# Fitting a minibinder to nitrogen regulatory protein P-II

An arginine stands out from the largely hydrophobic side chains along one exposed strand of nitrogen regulatory protein P-II from Alphaproteobacteria. That strand and the sheet beside it formed the site for a 72-residue minibinder.

Target sequence: MASSILFVVVEQLHEASVLEAMRKAEISSFTRVLGTGGGIRERLNRPVDVVKAVLFCEVPQGKMPVLLEALREVAKLDVPGRGIAFALPTRDVLHFGSDKEKVPSA

Starting binder: MSEEEILEILKEALRERAEIRLKYRKEGKKVPKKLLKEIALLTVKIGIRKAGLDPNFKFEVTKVITDNGEEN

In silico complex, binder last:
Amino acid sequence: MASSILFVVVEQLHEASVLEAMRKAEISSFTRVLGTGGGIRERLNRPVDVVKAVLFCEVPQGKMPVLLEALREVAKLDVPGRGIAFALPTRDVLHFGSDKEKVPSA
Amino acid sequence: MSEEEILEILKEALRERAEIRLKYRKEGKKVPKKLLKEIALLTVKIGIRKAGLDPNFKFEVTKVITDNGEEN
């Protein structure tokens, strides 16, 4: 079964709508990172002014269309300035960081 | 340093930390919060670069919360 890692980056005030979208798509396992990051349209000397949430989760191929639709509908991520969502094959991101066996072997 | 070399350094750093996390889990020990923060940050940095997004995006981790109970 093919899977991808979906990343969602939003300002913290929009996090609740992302979580609601994930719930609607029945995604119950994710990692949430809170931090600060500078906005490009603001002066770069204010890197701690905006609290960002980065959520990432492994999404089975069959759930991806429903999740993306929910992100568009509920979290309004297609609205400019709301945030960004992107998916990468799990192998491209977690191949070396998975909880499977030790380092890759031949 | 090339983009490929930077990505390889990040992946190696993530792999090293994931191996340590595996040791804690195999021993039934609680994984240190600092280690989980580092793994999460490296994952985000790798993801942003693999997606072709701004590699200079500054992001300092202040909190890591997982829904599987590892942080809470």

The starting binder laid its second helix across target F7, V54, F56 and F86, and paired its strand with the backbone from target F30 to T36. Its first helix reached target F96 and D99. All structures here were computed, and every change in binding is a prediction rather than a measurement. Each mutant was made from the best design so far and compared with it; mutations always refer to the binder.

## E60->K

Binder E60 made a backbone hydrogen bond with target T36. Reversing its charge left predicted binding about the same, and the mutation was not kept. K60 only grazed target L34, G35 and T36, so the contact had loosened at no evident cost.

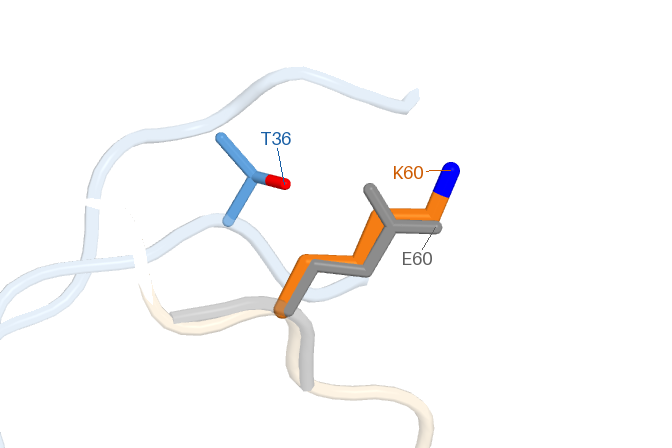
E60->K near target T36, with the old side chain gray, the new one orange and target residues blue, as in all the close-ups. In every panel, a dashed line is a polar contact in that particular model; the text counts only contacts that most of the models share.

## A40->E/V44->I/L53->F/I65->P

Binder A40 lay lightly against target V33 and F56, V44 packed on V54 and F56, L53 on I84 and F86, and I65 paired with R32. The calculation disfavored this mutant and found no reliable pose for it. Proline lacks the amide hydrogen used in strand pairing, and glutamate suits a greasy surface poorly, but neither was tested alone.

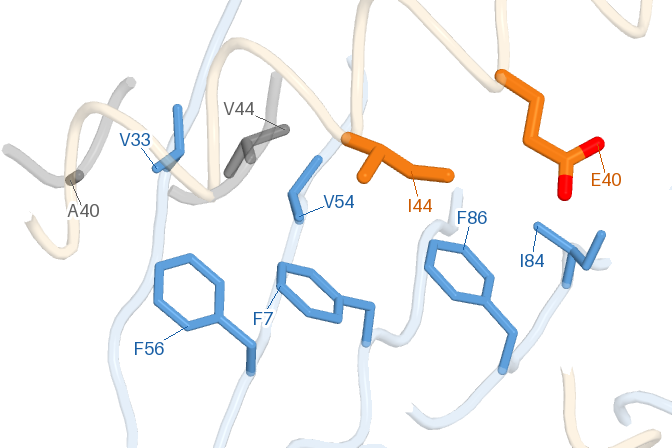
V44->I and A40->E beside target F7, V33, V54, F56, I84 and F86.

## I48->F

Binder I48, in the second helix, scarcely reached target F86. Phenylalanine brought a predicted gain, making this the best design so far. The ring packed on target V9, I40, V54 and F86, probably filling hydrophobic space that isoleucine had left open. Binder F59 lost its contact with target G35, and the strand pairing slid by two residues, so that binder K58 now faced target T36.

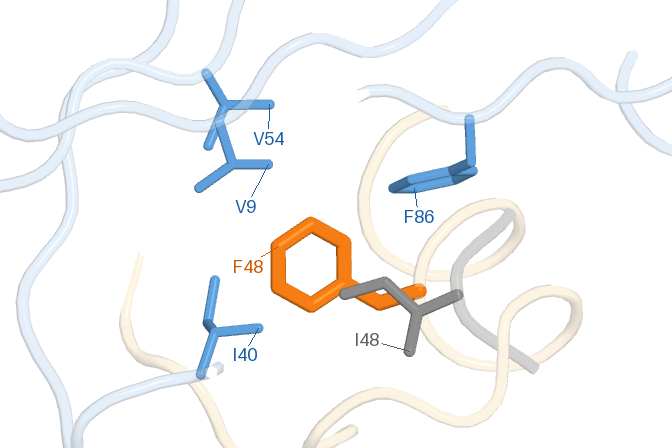
I48->F among target V9, I40, V54 and F86.

## E19->Y/R21->E/A40->W/F59->Y

Binder E19 had no lasting contact and R21 brushed target L94, while A40 packed on target F56 and F59 on V33 and V54. The result was a large predicted loss, with no dependable placement of the binder. Tryptophan may have been too bulky for the space alanine occupied, though the other mutations could also have contributed.

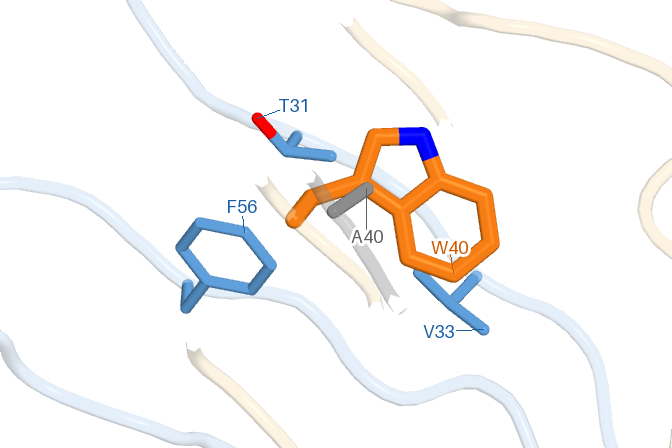
A40->W, laid onto the earlier design's pose, near target T31, V33 and F56.

## E19->Q/L53->Q/K58->R/V61->L

Binder E19 was free of the target, L53 rested on target I84 and F86, K58 paired with T36, and V61 packed on V33. Predicted binding hardly moved, and the mutant was set aside.

In a shifted pose, Q19 skimmed target T90 and R91, Q53 let go, R58 paired with G38, and L61 stayed on V33. Binder L14 left target L94 for F7, F86 and L88, perhaps offsetting the packing lost at binder T43, V44 and position 53.

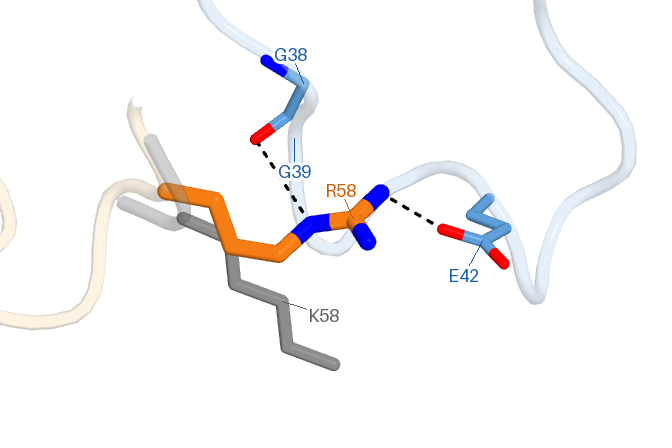
K58->R near target G38, G39 and E42, with the old binder laid onto the new pose.

## T43->F/V44->W/G47->W

On the second helix, binder T43 packed on target F7 and F56, V44 on V33, V54 and F56, and G47 lay just within reach of F7, F86 and L88. These aromatic replacements were expected to hurt, and no convincing complex emerged. So much added bulk on one face probably held the helix off the sheet.

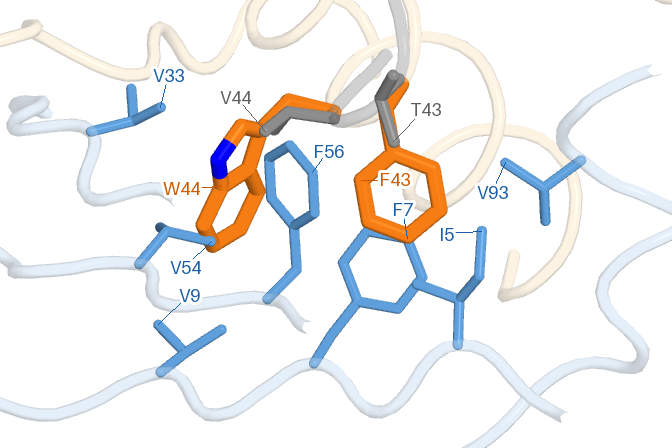
V44->W and T43->F, laid onto the earlier design's pose, with target I5, F7, V9, V33, V54, F56 and V93.

## A40->L/T43->I/L53->F

Binder A40 touched target F56, T43 touched F7 and F56, and L53 touched I84 and F86. The calculation strongly disfavored the mutant, leaving its pose uncertain. Every replacement was hydrophobic, which suggests that matching this surface takes the right size and shape as well as the right chemistry.

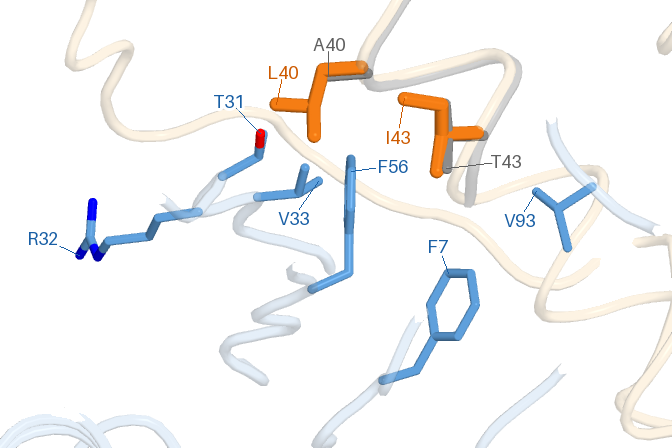
T43->I and A40->L, laid onto the earlier design's pose, with target F7, T31, R32, V33, F56 and V93.

## E60->K/K63->E/I65->V/T66->G

Along the binder strand, E60 paired with target L34, K63 barely met R32, and I65 paired with and packed on F30; T66 grazed S28, S29 and F30. Together the mutations gave a large predicted gain, and all were carried into the new best design so far.

The pose shifted, and E63 formed a salt bridge, a backbone hydrogen bond and packing contacts with target R32. Binder T62 also paired with R32. K60 and V65 kept their predecessors' contacts and G66 remained peripheral, while binder V44 left target V54 and F48 left F86. Placing a negative charge instead of a positive one beside the arginine is a plausible explanation, but K63->E was never isolated.

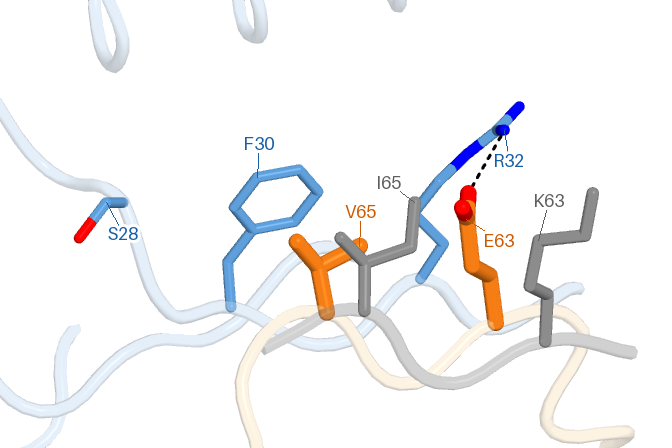
I65->V and K63->E beside target S28, F30 and R32.

## A18->P/E19->T/E70->L

None of these binder positions held a steady contact with the target. Changing them produced a large predicted loss. The new residues made no lasting contacts either, but the pose moved: binder L14, I46 and K50 lost target L94, V93 and D92, respectively. Binder R21 gained a salt bridge to target E58, and N68 a hydrogen bond to S29. Proline may have distorted the first helix and disturbed the interface indirectly.

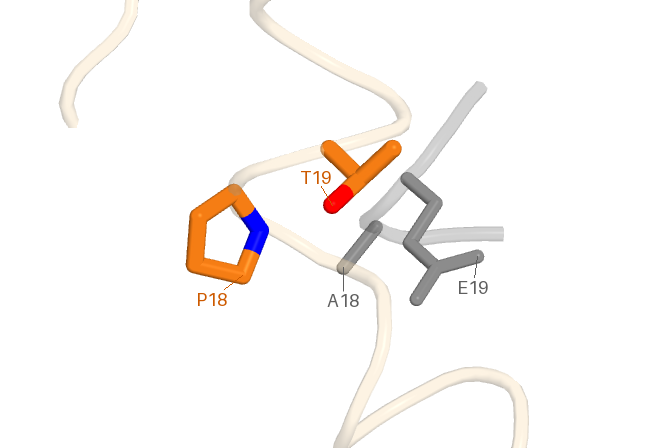
E19->T and A18->P, with the old binder laid onto the new pose and no target residue close enough to draw.

## L14->W/G47->S/K58->R/G69->E

Binder L14 packed on target L94, G47 hovered by F7, F86 and L88, K58 paired with T36, and G69 had no steady partner. This combination was expected to hurt badly.

W14 moved onto target I5 and F56, S47 packed on F7 and F86, R58 kept its pairing, and E69 brushed S28. Although binder L10 and V44 gained packing, the shifted binder lost contacts with target D92 and V93, and its L53 left F86. The larger side chains at 14 and 47 may have forced a poorer fit.

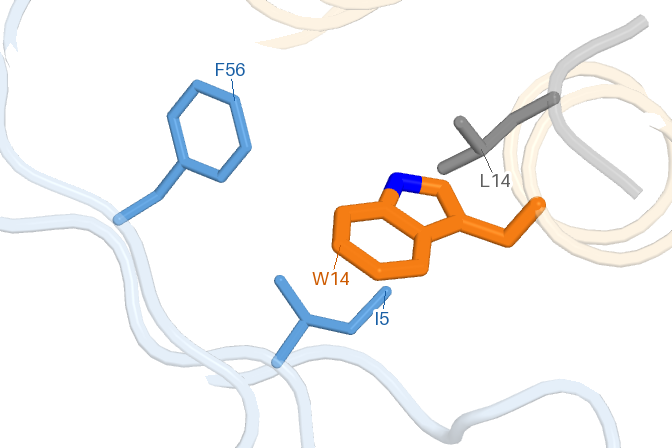
L14->W beside target I5 and F56, with the old binder laid onto the new pose.

## K11->R

Binder K11, in the first helix, made only glancing contact with target D92 and V93. Arginine was essentially neutral in the calculation and was not adopted. R11 hydrogen-bonded to the backbone of target D92 and packed on H95, a reminder that added contacts need not improve predicted binding.

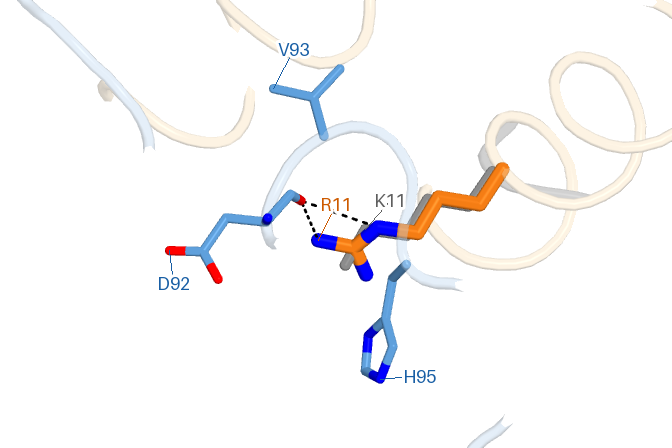
K11->R near target D92, V93 and H95.

## K11->R/K37->D/T62->V

Binder K11 again started at the fringe of target D92 and V93, K37 had no stable contact, and T62 hydrogen-bonded to the backbone of R32. The calculation favored this mutant, which became the best design so far.

R11 again reached target D92 and H95, and D37 stayed clear. V62 gave up threonine's hydroxyl bond but kept the backbone pairing, and packed on target R32, V33 and L34. Valine suits both a strand and these neighbors. Since K11->R alone had changed little, T62->V is the likeliest contributor, although K37->D or a joint effect cannot be excluded.

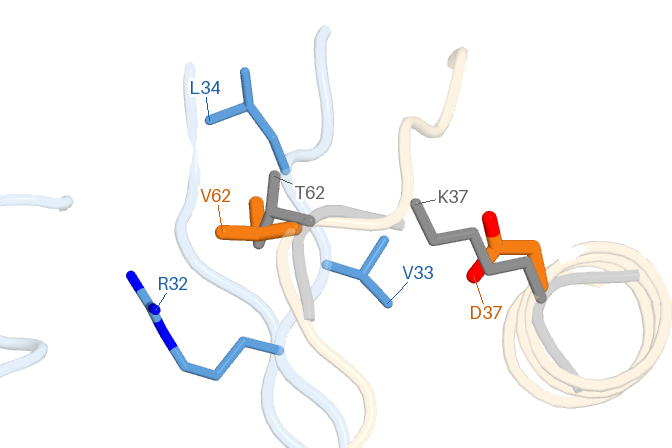
T62->V and K37->D, shown with target R32, V33 and L34.

## G47->Q/A51->I/N56->E/F57->I

Binder G47 lay near target F7, F86 and L88, A51 packed on F86, N56 grazed T36, and F57 covered G35, T36, G37 and K52. A large predicted loss followed.

Q47 packed on glycine's former neighbors, I51 stayed on target F86, and E56 skimmed T36 and G38, but I57 retained only G35. As the pose shifted, binder R11, L14 and I46 lost contacts with target D92, L94 and V93. Crowding under the helix and removal of the flat ring are both possible causes.

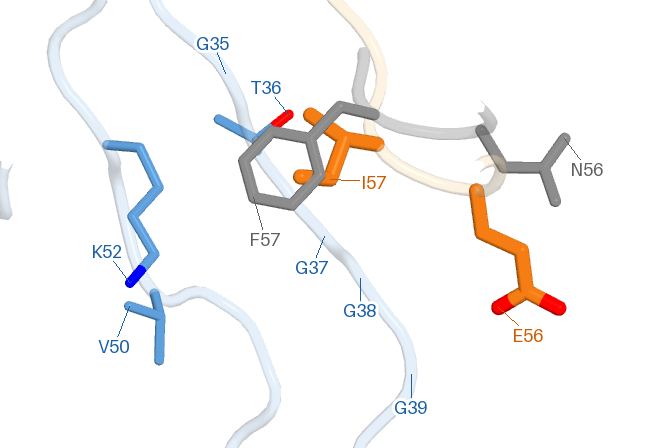
F57->I and N56->E near target G35, T36, G37, G38, G39, V50 and K52.

## A40->Y/G47->D/F57->Y/G66->S

Binder A40 sat on target F56, G47 beside F7, F86 and L88, F57 over G35 to G37 and K52, and G66 near S28 and S29. The mutant was heavily disfavored by the calculation and could not be placed with any certainty. Aspartate would put a charge against hydrophobic residues, and tyrosine at 40 might crowd the sheet, but the effects could not be separated.

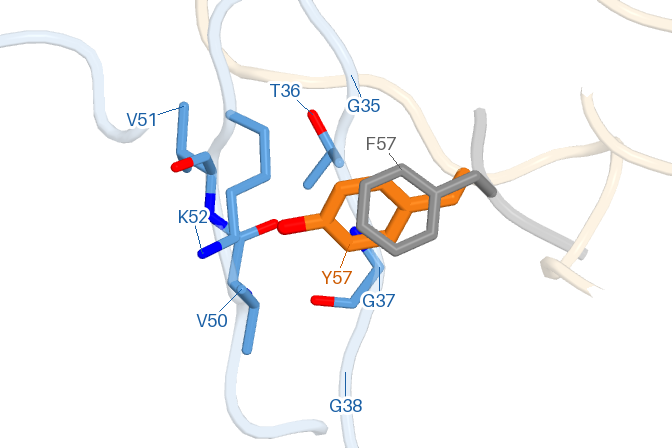
F57->Y, laid onto the earlier design's pose, with target G35, T36, G37, G38, V50, V51 and K52.

## N56->Y

Binder N56, in a loop, only brushed target T36. Tyrosine made no appreciable difference to predicted binding and was not retained. It found no steady partner, so the ring probably had little to offer here.

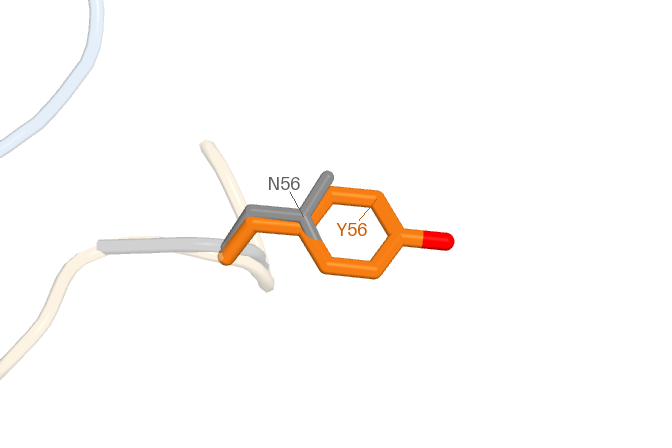
N56->Y, with no target residue close enough to draw.

## S2->T/F59->L/G69->A

Binder S2 and G69 had no regular contact with the target, whereas F59 packed on target V33 and G35. The outcome was a predicted loss. T2 and A69 remained uninvolved, and L59 reached only V33. Binder F57 also lost target G37, while V44 regained V54. Position 59, the only one at the interface, was the natural suspect.

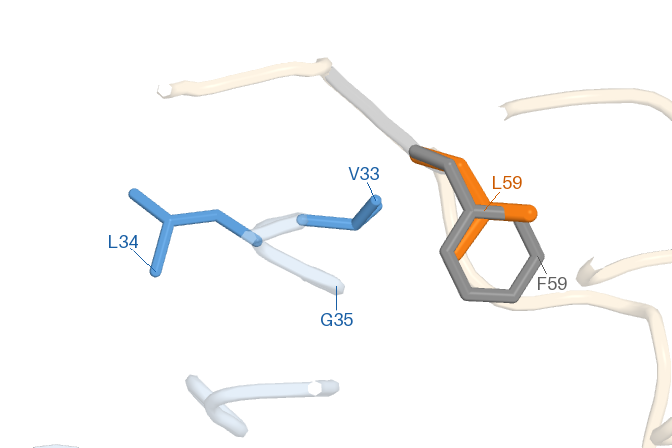
F59->L beside target V33, L34 and G35, in the mutant also carrying S2->T/G69->A.

## F59->L

Here binder F59, resting on target V33 and G35, was changed alone. This too was expected to hurt. L59 again kept V33 but lost G35, and renewed packing of binder V44 on target V54 and F48 on F86 did not compensate. Glycine leaves the backbone exposed, and a flat ring probably covers it better than leucine can.

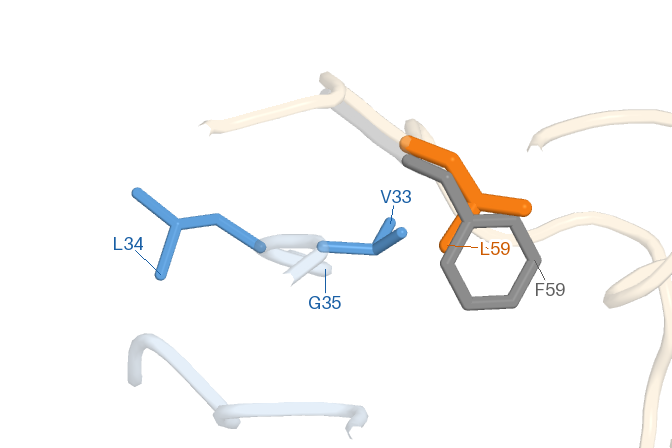
F59->L on its own, beside target V33, L34 and G35.

## L22->F/F48->W/V62->A/V65->P

Binder L22 grazed target E101, and F48 packed on V9 and V54. V62 paired with target R32 and packed on R32 to L34, while V65 paired with and packed on F30. The predicted loss was large, and no trustworthy pose remained. Proline could have broken the pairing, alanine reduced the packing, or tryptophan overfilled the space at 48.

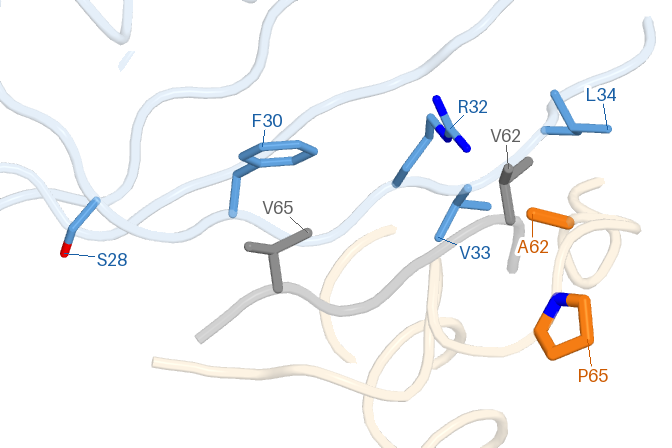
V62->A and V65->P near target S28, F30, R32, V33 and L34.

## E70->D

Binder E70, in the tail, had no persistent contact. Shortening it left the prediction much as it was, and the mutation was dropped. D70 also stayed off the target, consistent with a position outside the interface.

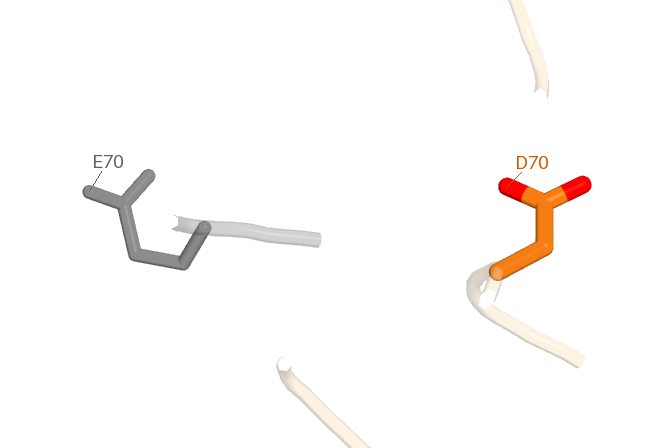
E70->D, with the old binder laid onto the new pose and no target residue close enough to draw.

## The final design

The best design overall came from K11->R/K37->D/T62->V and also carried I48->F and E60->K/K63->E/I65->V/T66->G. It showed a large predicted gain over the start, and its interface was modelled with confidence.

Final binder: MSEEEILEILREALRERAEIRLKYRKEGKKVPKKLLDEIALLTVKIGFRKAGLDPNFKFKVVEVVGDNGEEN

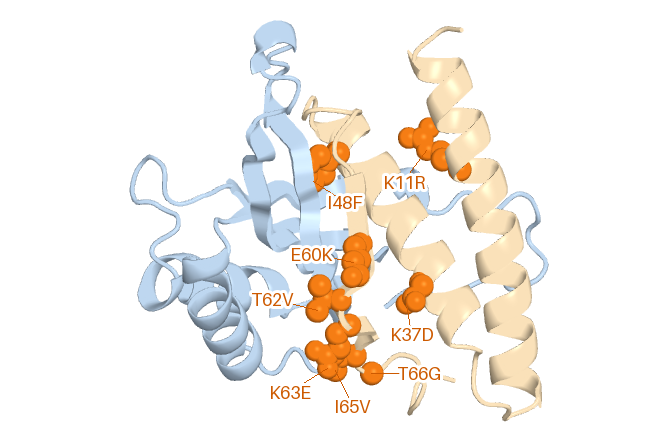
The final complex, with the target pale blue, the binder pale orange and side chains that differ from the start as orange spheres.

## What this target wants from a binder

The predictions favor a strand paired with target F30, R32, L34 and T36, alongside a helix fitted closely to the hydrophobic sheet. The clearest evidence is for phenylalanine at binder 48, against target V9 and V54, and at 59, over V33 and G35. Glutamate at binder 63 beside target R32, and valine at 62 against R32 to L34, are supported as parts of favored combinations.

The calculations also favor keeping binder A40, T43, G47 and A51 small against target F7, F56 and F86, although these were changed only in groups. Binder F57 covered the glycine-rich stretch, while R11, L14 and I46 held the segment from target D92 to H95; several strongly disfavored mutants lost contacts with that segment.

The changes to avoid, as far as these combined mutants show, are extra bulk or charge beneath the second helix and proline in the first helix or pairing strand. Single changes at the peripheral binder positions 56 and 70 offered no predicted benefit.